The binder covers a mostly helical surface on its target, with a greasy ridge running along the middle, acidic residues at one edge and a lysine at another.

The target is a DUF4116 domain-containing protein from Vibrio parahaemolyticus, and the sequence shown may be one domain of it. The binder is a nanobody, a single antibody domain that reaches its target mainly through three loops, CDR1 to CDR3. Residues are numbered sequentially along each chain, not by an antibody scheme.

Target sequence: MALNNSPAAASCIHEQLKKDISFAKDLISICPSALKYFPDSLIDNDEIVNHAIAQDKQMLQYASERLQKIVQNLI
Starting nanobody: QVQLQESGGGLVQPGGSLRLSCAASGRIYDDYAFSWFRQAPGKEREFVATATYSGSLTFYADSVQGRFTVSRDNAKNTVYLQMNSLKPEDTAVYYCAIKNIYRKRREPDYWGQGTQVTVSS

The predicted pose of the binder on its target:
């Protein structure tokens, strides 16, 4: 299921994610690829992104450019 | 100026565990990260694991994901690499390094001298 099947549903989910980082972490625990649908503020969040890539390192591609560059600079 | 000293290497049987340490002789600032690299005989040095200063971002090579864990003890100015379920393929000299997380360049800013890990029956 894609979170973007309905613009209104996607917008509501984004607002909940902005209000509750614990909710965002729970979603990532269930499905790491949810990261690709997260708002800009959360894909640039070190804790959220680390949680996602710990489960599936391919999720780094959906992180912010800043976080992608940091990892690229370290490997 | 930072100096890095690895310890904890040795000989271990397949399936065993080792914990490597890297002690830093100086302050490590929040725009730096610790990394572990390894080099097996006749091979190029390869990335193993990294953790940013805060520990909020960690990343592992595919070959060690799920078996190795990097951690940091701020009070001791030390980083660790816990290596579980070791395989003969993990045999290498392991190096600790630190690098500024924002600078793009080929080499880390500081390297340790390395510690030998040998996984053999």
């Amino acid at each position: 299921m894609a979170l973007n099947n309905s613009p209104a549903a996607a917008s509501c989910i984004h607002e909940q994610l902005k209000k509750d980082i614990s909710f965002a972490k729970d979603l990532i625990s269930i499905c790491p690829s949810a990261l690709k649908y997260f708002p800009d503020s959360l894909i640039d969040n070190d804790e959220i992104v680390n949680h996602a890539i710990a489960q599936d390192k391919q999720m780094l591609q959906y992180a912010s450019e800043r976080l992608q560059k940091i990892v690229q600079n370290l490997i | 100026q930072v100096q890095l000293q690895e310890s904890g290497g040795g000989l271990v049987q397949p399936g065993g565990s080792l914990r490597l340490s890297c002690a830093a002789s100086g302050r490590i600032y929040d725009d730096y990260a610790f990394s572990w690299f390894r080099q097996a005989p006749g091979k190029e040095r390869e990335f193993v694991a990294t953790a940013t200063y805060s520990g909020s971002l960690t990343f592992y090579a595919d070959s060690v994901q799920g078996r190795f864990t990097v951690s940091r003890d701020n009070a001791k100015n030390t980083v660790y690499l816990q290596m579980n379920s070791l395989k003969p393929e993990d045999t290498a000299v392991y190096y600790c390094a630190i690098k500024n997380i924002y600078r793009k360049r080929r080499e880390p800013d500081y390297w340790g001298q390395g510690t030998q890990v040998t996984v053999s029956s």

The ridge is made of the target's Ile70, Val71, Leu74 and Ile75. Its acidic edge holds Asp46 and Glu47, with Asn50 close by, and Lys57 lies on another side. In the starting design, CDR2 does much of the work: Ser56 and Thr58 hydrogen-bond around Asp46 and Asn50, while Leu57 and Phe59 pack on the ridge. CDR1 adds Ala33 against Leu74, CDR3 adds Lys99, Ile101 and Tyr102 near Asn73 and Ile70, and the framework's Asp62 forms a salt bridge with Lys57.

Structures and verdicts alike are computed: they reflect how good an interface looks to a model, and no experiment supports them.

## Thr50 and Leu57 in CDR2

Problem: In the starting design, the first incumbent, binder Thr50 packs on target Leu74, and binder Leu57 on target Asn50 and Val71. What happens with Thr50Glu and Leu57Thr together?

Solution: The mutant is far less likely to bind, by the model, and the incumbent stays. No reliable placement emerges, so there are no new contacts to read. Perhaps a charge beside Leu74 and a smaller, more polar residue near Val71 both suit this greasy surface poorly, but the pair cannot say which matters more.

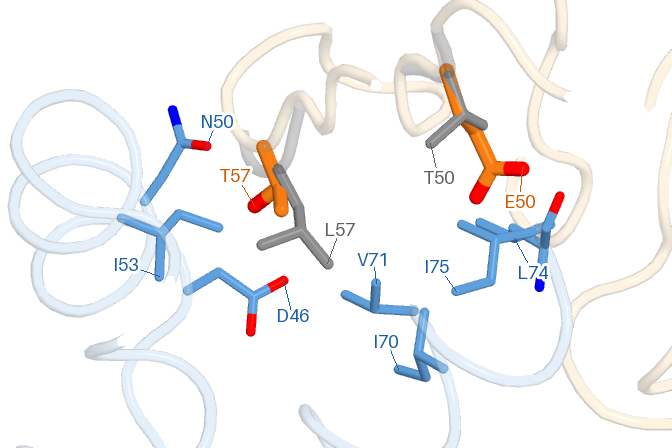
Close-up of Thr50Glu and Leu57Thr laid onto the earlier design's pose, with old side chains gray, new ones orange and target residues, including Leu74 and Val71, blue. Throughout, dashed lines are the polar contacts of just the one model drawn; some don't hold up in repeat predictions, and the text doesn't count them.

## Tyr102 in CDR3

Problem: Binder Tyr102 lays its aromatic ring against target Ile70. Can a smaller greasy residue do the same job, as in Tyr102Leu?

Solution: Predicted affinity decreases, and the incumbent is kept. Leu102 holds no lasting contact with the target, and the backbone hydrogen bond from binder Ser56 to target Asn50 also disappears. Leucine is greasy too, so the likely loss is the reach and breadth of the tyrosine ring.

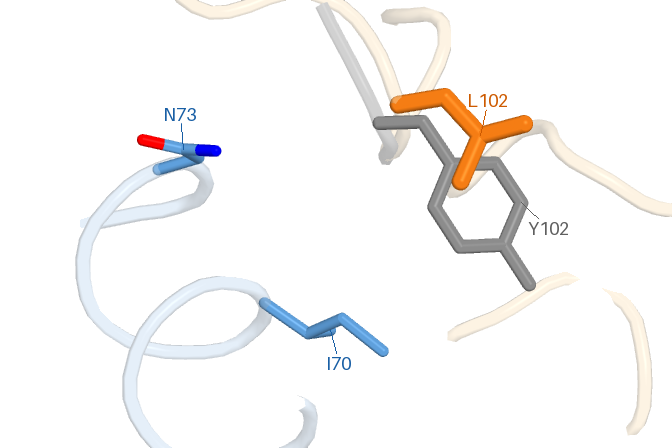
Close-up of Tyr102Leu, with target residues Ile70 and Asn73.

## Thr50 on its own

Problem: Binder Thr50 still sits against target Leu74. What does Thr50Asp do, with nothing else altered?

Solution: By the model, this mutant is less likely to bind, and the incumbent remains. Its placement is too uncertain to give contacts. Aspartate is close to threonine in size, so the probable trouble is its negative charge next to a greasy leucine.

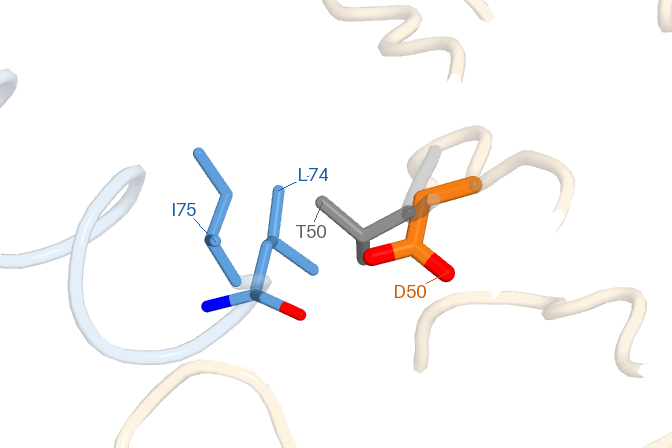
Close-up of Thr50Asp, with target residues Leu74 and Ile75.

## Gly55 and Phe59 in CDR2

Problem: Binder Gly55 has no lasting contact with the target, while Phe59 packs on target Lys57, Leu60, Val71 and Ile75. What follows from Gly55Met plus Phe59Leu?

Solution: Predicted affinity increases, and the mutant becomes the incumbent. Leu59 now packs on target Ile53, Val71, Leu74 and Ile75, trading the lysine for more of the greasy ridge. Binder Ser56 and Leu57 both gain packing on Asp46, though Ser56 loses its backbone hydrogen bond to Asn50. Met55 itself makes no steady contact. A compact greasy residue plausibly fits at 59, but the two replacements are not separated.

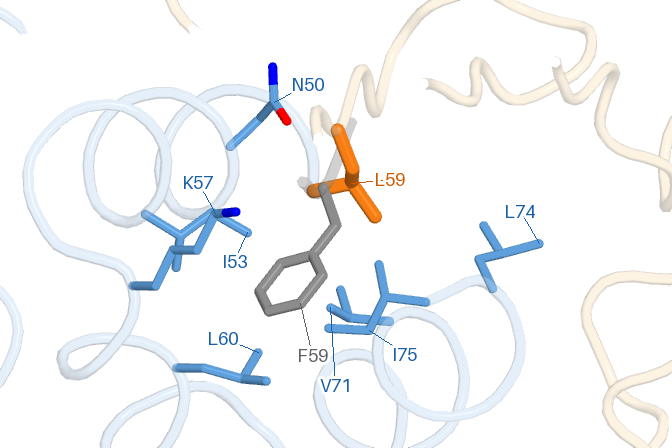
Close-up of Phe59Leu, with target residues including Ile53, Val71, Leu74 and Ile75.

## Thr52 in CDR2 and Lys104 in CDR3

Problem: Both binder residues sit at the fringe, Thr52 just reaching target Leu74 and Lys104 just reaching target Asn73. What do Thr52Glu and Lys104Leu change?

Solution: The model rates this mutant less likely to bind, so the incumbent holds its place. Glu52 lies near target Asp46, and Leu104 still only grazes Asn73. Leu57 picks up Val71 and Asn100 gains a backbone hydrogen bond to Asn73, but Ser56 loses its hydrogen bond to Asp46 and Leu57 its packing there. Repulsion between two negative charges may contribute; the share due to Lys104Leu is unknown.

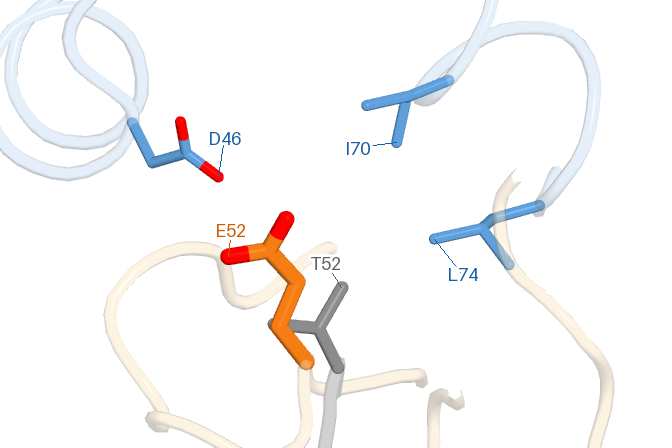
Close-up of Thr52Glu, with target residues Asp46, Ile70 and Leu74.

## Arg105 in CDR3

Problem: Binder Arg105 has no steady contact with the target. Does Arg105Ser matter?

Solution: Predicted affinity is essentially unchanged, and the incumbent is retained. Ser105 comes only marginally close to target Asn73. A side chain that does little at the interface can probably be exchanged at little cost.

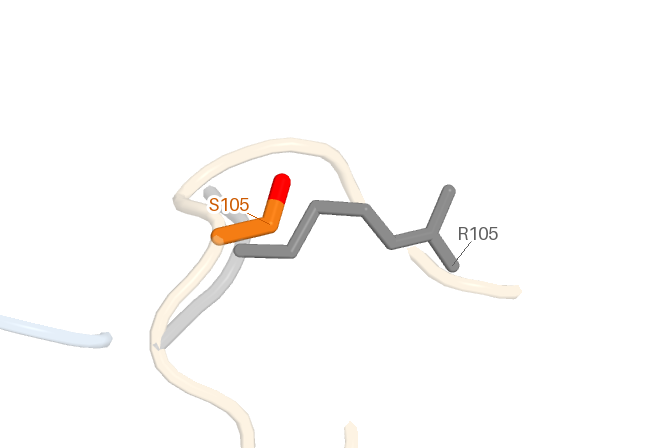
Close-up of Arg105Ser, where no target residue is close enough to be drawn.

## Thr58 in CDR2

Problem: Binder Thr58 hydrogen-bonds to target Asn50 through both its backbone and its side chain. What happens when Thr58Glu puts a negative charge there?

Solution: This mutant is more likely to bind, by the model, and takes over as the incumbent. Glu58 keeps the backbone hydrogen bond to Asn50 but loses the side-chain one. The gains lie next door: binder Met55 now packs on target Asp46 and Ile70, and Ser56 exchanges its earlier hydrogen bond to Asp46 for one made by its backbone. The benefit may come through this rearranged loop, since the contacts show no direct role for the new charge.

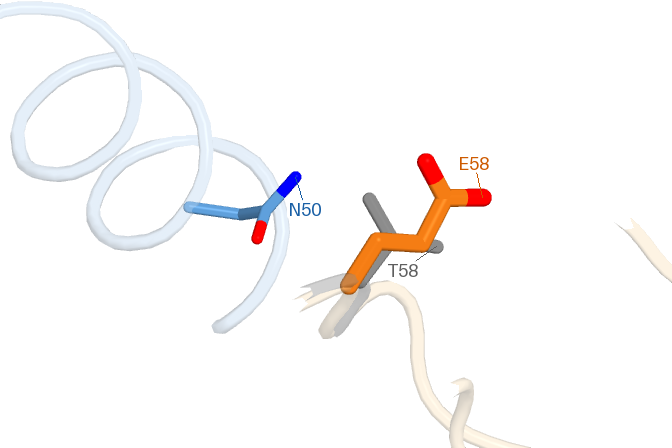
Close-up of Thr58Glu, with target residue Asn50.

## Ser56 in CDR2

Problem: In the incumbent, binder Ser56 packs on target Asp46 and Glu47, and its backbone hydrogen-bonds to Asp46 and Asn50. What does the rigid ring of Ser56Pro do here?

Solution: Predicted affinity drops sharply, leaving the incumbent in place. Pro56 still packs on both acidic residues and keeps the backbone bond to Asn50, but the one to Asp46 is gone. So are Ala33's packing on Leu74 and Leu57's on Asp46. Proline restricts the backbone and limits its hydrogen bonding, a likely handicap where the backbone does so much.

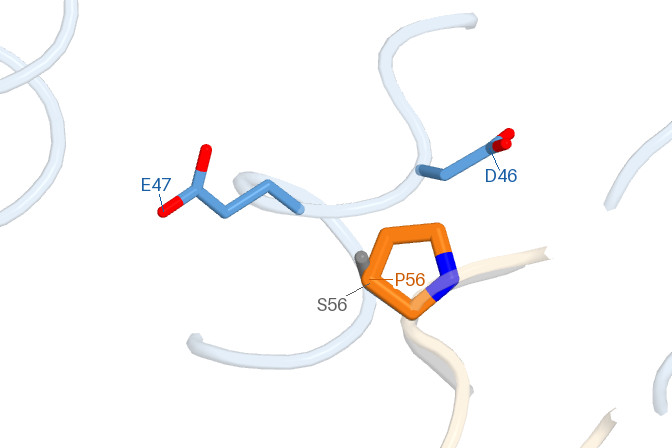
Close-up of Ser56Pro, with target residues Asp46 and Glu47.

## Glu58 in CDR2 and Arg103 in CDR3

Problem: Binder Glu58 holds target Asn50 through its backbone, and Arg103 only skims target Asn73. What if both become greasy, as Glu58Leu and Arg103Leu?

Solution: The mutant is less likely to bind, by the model, and the incumbent stands. Leu58 keeps the backbone bond, and Leu103 still only skims Asn73. Met55, however, loses its packing on Asp46 and Ile70, and Ser56's hydrogen bond to Asp46 is no longer made by its backbone. These are the very contacts that arrived with Glu58, so losing the polar, charged side chain may unsettle the loop, though Arg103Leu could also contribute.

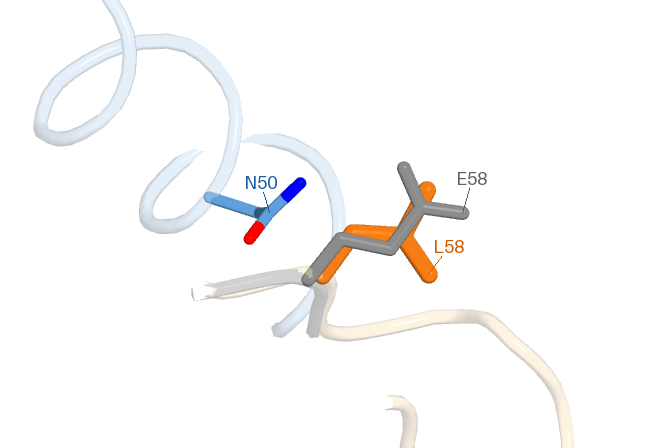
Close-up of Glu58Leu, with target residue Asn50.

## Ser56 and Tyr102

Problem: Binder Ser56 borders acidic Asp46 and Glu47, and Tyr102 packs on target Ile70. How does the mutant with Ser56Arg and Tyr102Asn fare?

Solution: Predicted affinity decreases, and the incumbent is unchanged. Arg56 does form a salt bridge with Glu47, but the backbone hydrogen bonds to Asp46 and Asn50 are lost, and Asn102 merely approaches Asn73. One new salt bridge apparently does not repay the combined losses, which the pair leaves tangled together.

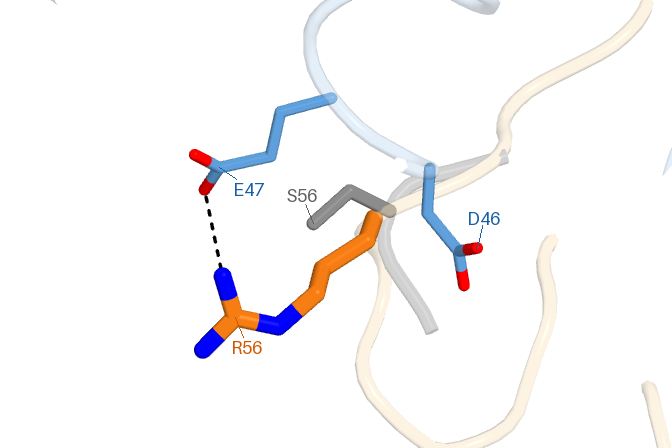
Close-up of Ser56Arg, with target residues Asp46 and Glu47.

## Lys99 in CDR3

Problem: The side chain of binder Lys99 hydrogen-bonds to the backbone of target Asn73. Is that bond needed, or will Lys99Thr serve?

Solution: The model sees about the same likelihood of binding, and the incumbent is kept. Thr99 only just reaches Leu74, the lysine's hydrogen bond is gone, and both Ala33's packing on Leu74 and Tyr102's on Ile70 drop out. The contacts do not explain why so much loss costs so little.

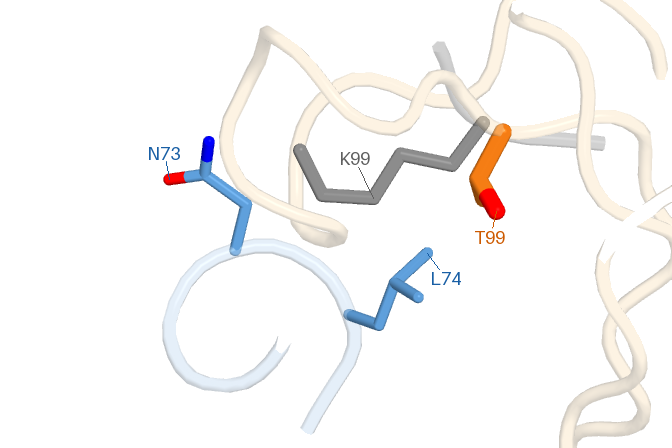
Close-up of Lys99Thr, with target residues Asn73 and Leu74.

## Ala33 in CDR1 and Ile101 in CDR3

Problem: Binder Ala33 packs on target Leu74. Ile101 packs on Ile70 and Leu74, and its backbone hydrogen-bonds to Asn73. What do Ala33Ile and Thr at 101, Ile101Thr, bring?

Solution: Predicted affinity falls steeply, so the incumbent carries on. The model finds no trustworthy pose to inspect. Extra bulk at 33 and lost greasy surface at 101 are both plausible causes, and nothing here separates them.

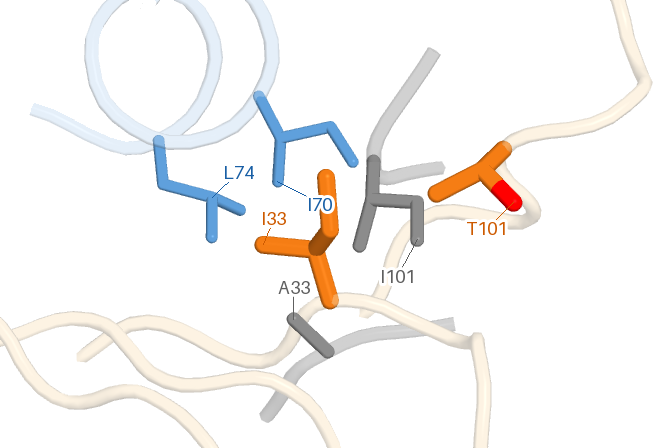
Close-up of Ala33Ile and Ile101Thr laid onto the earlier design's pose, with target residues Ile70 and Leu74.

## Ala33 and Ser56

Problem: Binder Ala33 touches target Leu74, while Ser56 engages Asp46, Glu47 and Asn50. What is the effect of Ala33Pro with Ser56Lys?

Solution: By the model, binding becomes much less likely, and the incumbent stays. The predicted placement is too doubtful to supply contacts. Both new side chains are larger than the old, which may crowd a close fit, but neither can be blamed alone.

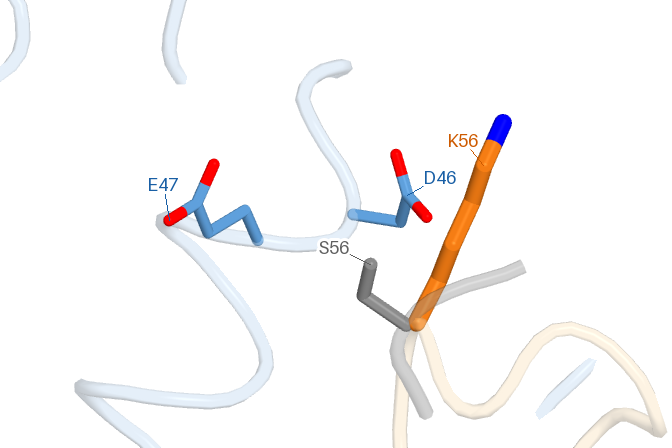
Close-up of Ser56Lys laid onto the earlier design's pose, with target residues Asp46 and Glu47.

## Ala33 and Ser56, with other side chains

Problem: The same two binder residues, with the same contacts, now receive Ala33Asn and Ser56Arg. Does a polar residue at 33 fare differently?

Solution: A large fall in predicted affinity leaves the incumbent standing. Again no dependable pose appears. Asparagine is both bulkier and more polar than alanine, a doubtful neighbor for Leu74, though arginine's part remains open.

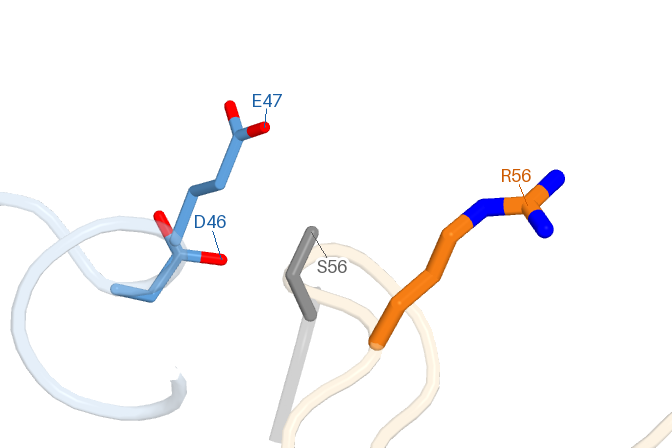
Close-up of Ser56Arg laid onto the earlier design's pose, with target residues Asp46 and Glu47.

## Ala33 and Thr50

Problem: Binder Ala33 and Thr50 both pack on target Leu74. Would greasier side chains, Ala33Leu and Thr50Ile, suit that leucine?

Solution: The mutant is far less likely to bind, by the model, and the incumbent is retained. No clear placement is available. Since the new residues are greasy, polarity is an unlikely culprit; their added size is a better guess.

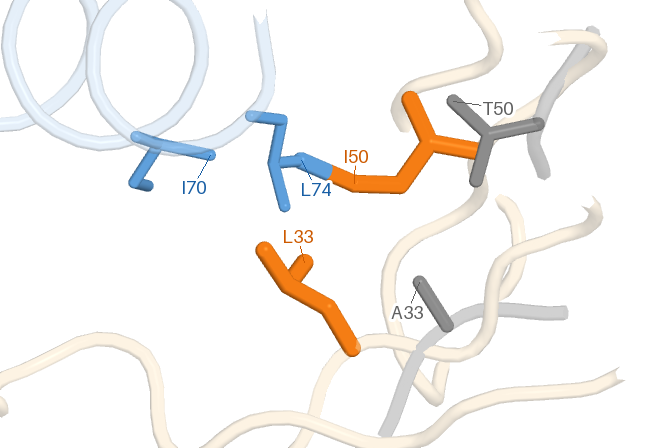
Close-up of Ala33Leu and Thr50Ile, with target residues Ile70 and Leu74.

## Thr50 and Ser56

Problem: Binder Thr50 packs on target Leu74, and Ser56 lies along Asp46 and Glu47. What happens with Thr50Lys and Ser56Asp?

Solution: Predicted affinity decreases greatly, and the incumbent is not displaced. The pose is too unsure to read. Lysine puts a charge beside Leu74, and aspartate puts one beside two like charges; either could hurt, and the pair does not tell them apart.

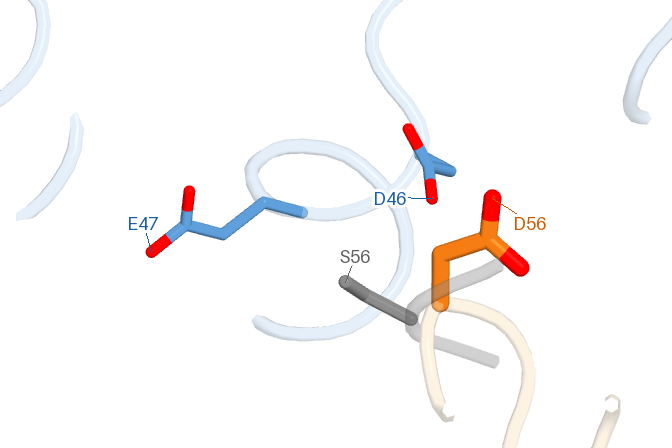
Close-up of Ser56Asp laid onto the earlier design's pose, with target residues Asp46 and Glu47.

## What this target wants from a binder

The overall best is the mutant carrying Gly55Met, Thr58Glu and Phe59Leu. The model considers it far more likely to bind than the starting design, with moderate confidence in its interface.

Final nanobody: QVQLQESGGGLVQPGGSLRLSCAASGRIYDDYAFSWFRQAPGKEREFVATATYSMSLELYADSVQGRFTVSRDNAKNTVYLQMNSLKPEDTAVYYCAIKNIYRKRREPDYWGQGTQVTVSS

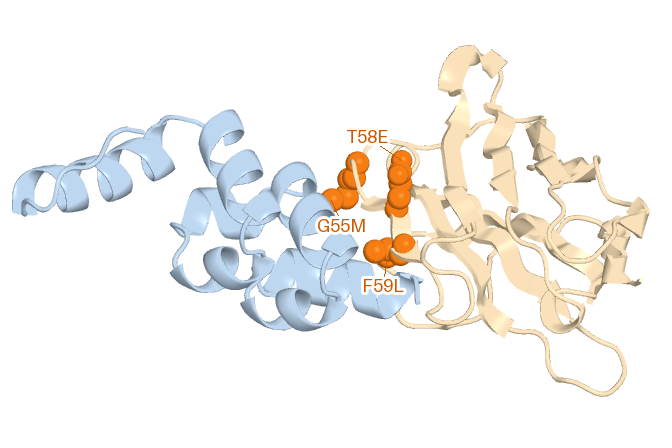
The whole final complex, with the target pale blue, the binder pale orange and the side chains that differ from the start shown as orange spheres.

The predictions favor a greasy center with a carefully kept polar edge. Against the target's Val71, Leu74 and Ile75, a compact greasy residue at binder position 59 looks suitable, though Leu59 arrived together with Met55. At 102, tyrosine against Ile70 is favored over leucine; asparagine also does worse, but alongside another replacement.

Near Leu74, small and uncharged is the safer choice. Aspartate at 50 is unfavorable by itself, and glutamate, lysine and isoleucine there all appear in failing pairs. Every replacement of Ala33 is larger and sits in a mutant predicted to be much worse, but none is tested alone.

Along Asp46, Glu47 and Asn50, the predictions favor keeping Ser56, whose backbone makes the hydrogen bonds. Proline is strongly disfavored, and lysine, arginine and aspartate bring no gain in their pairs, so matching charge is not enough. Glutamate suits position 58, apparently by helping its neighbors settle. More negative charge at 52 is best avoided, with some doubt because Lys104 changes too. Lys99 and Arg105 look more open to exchange.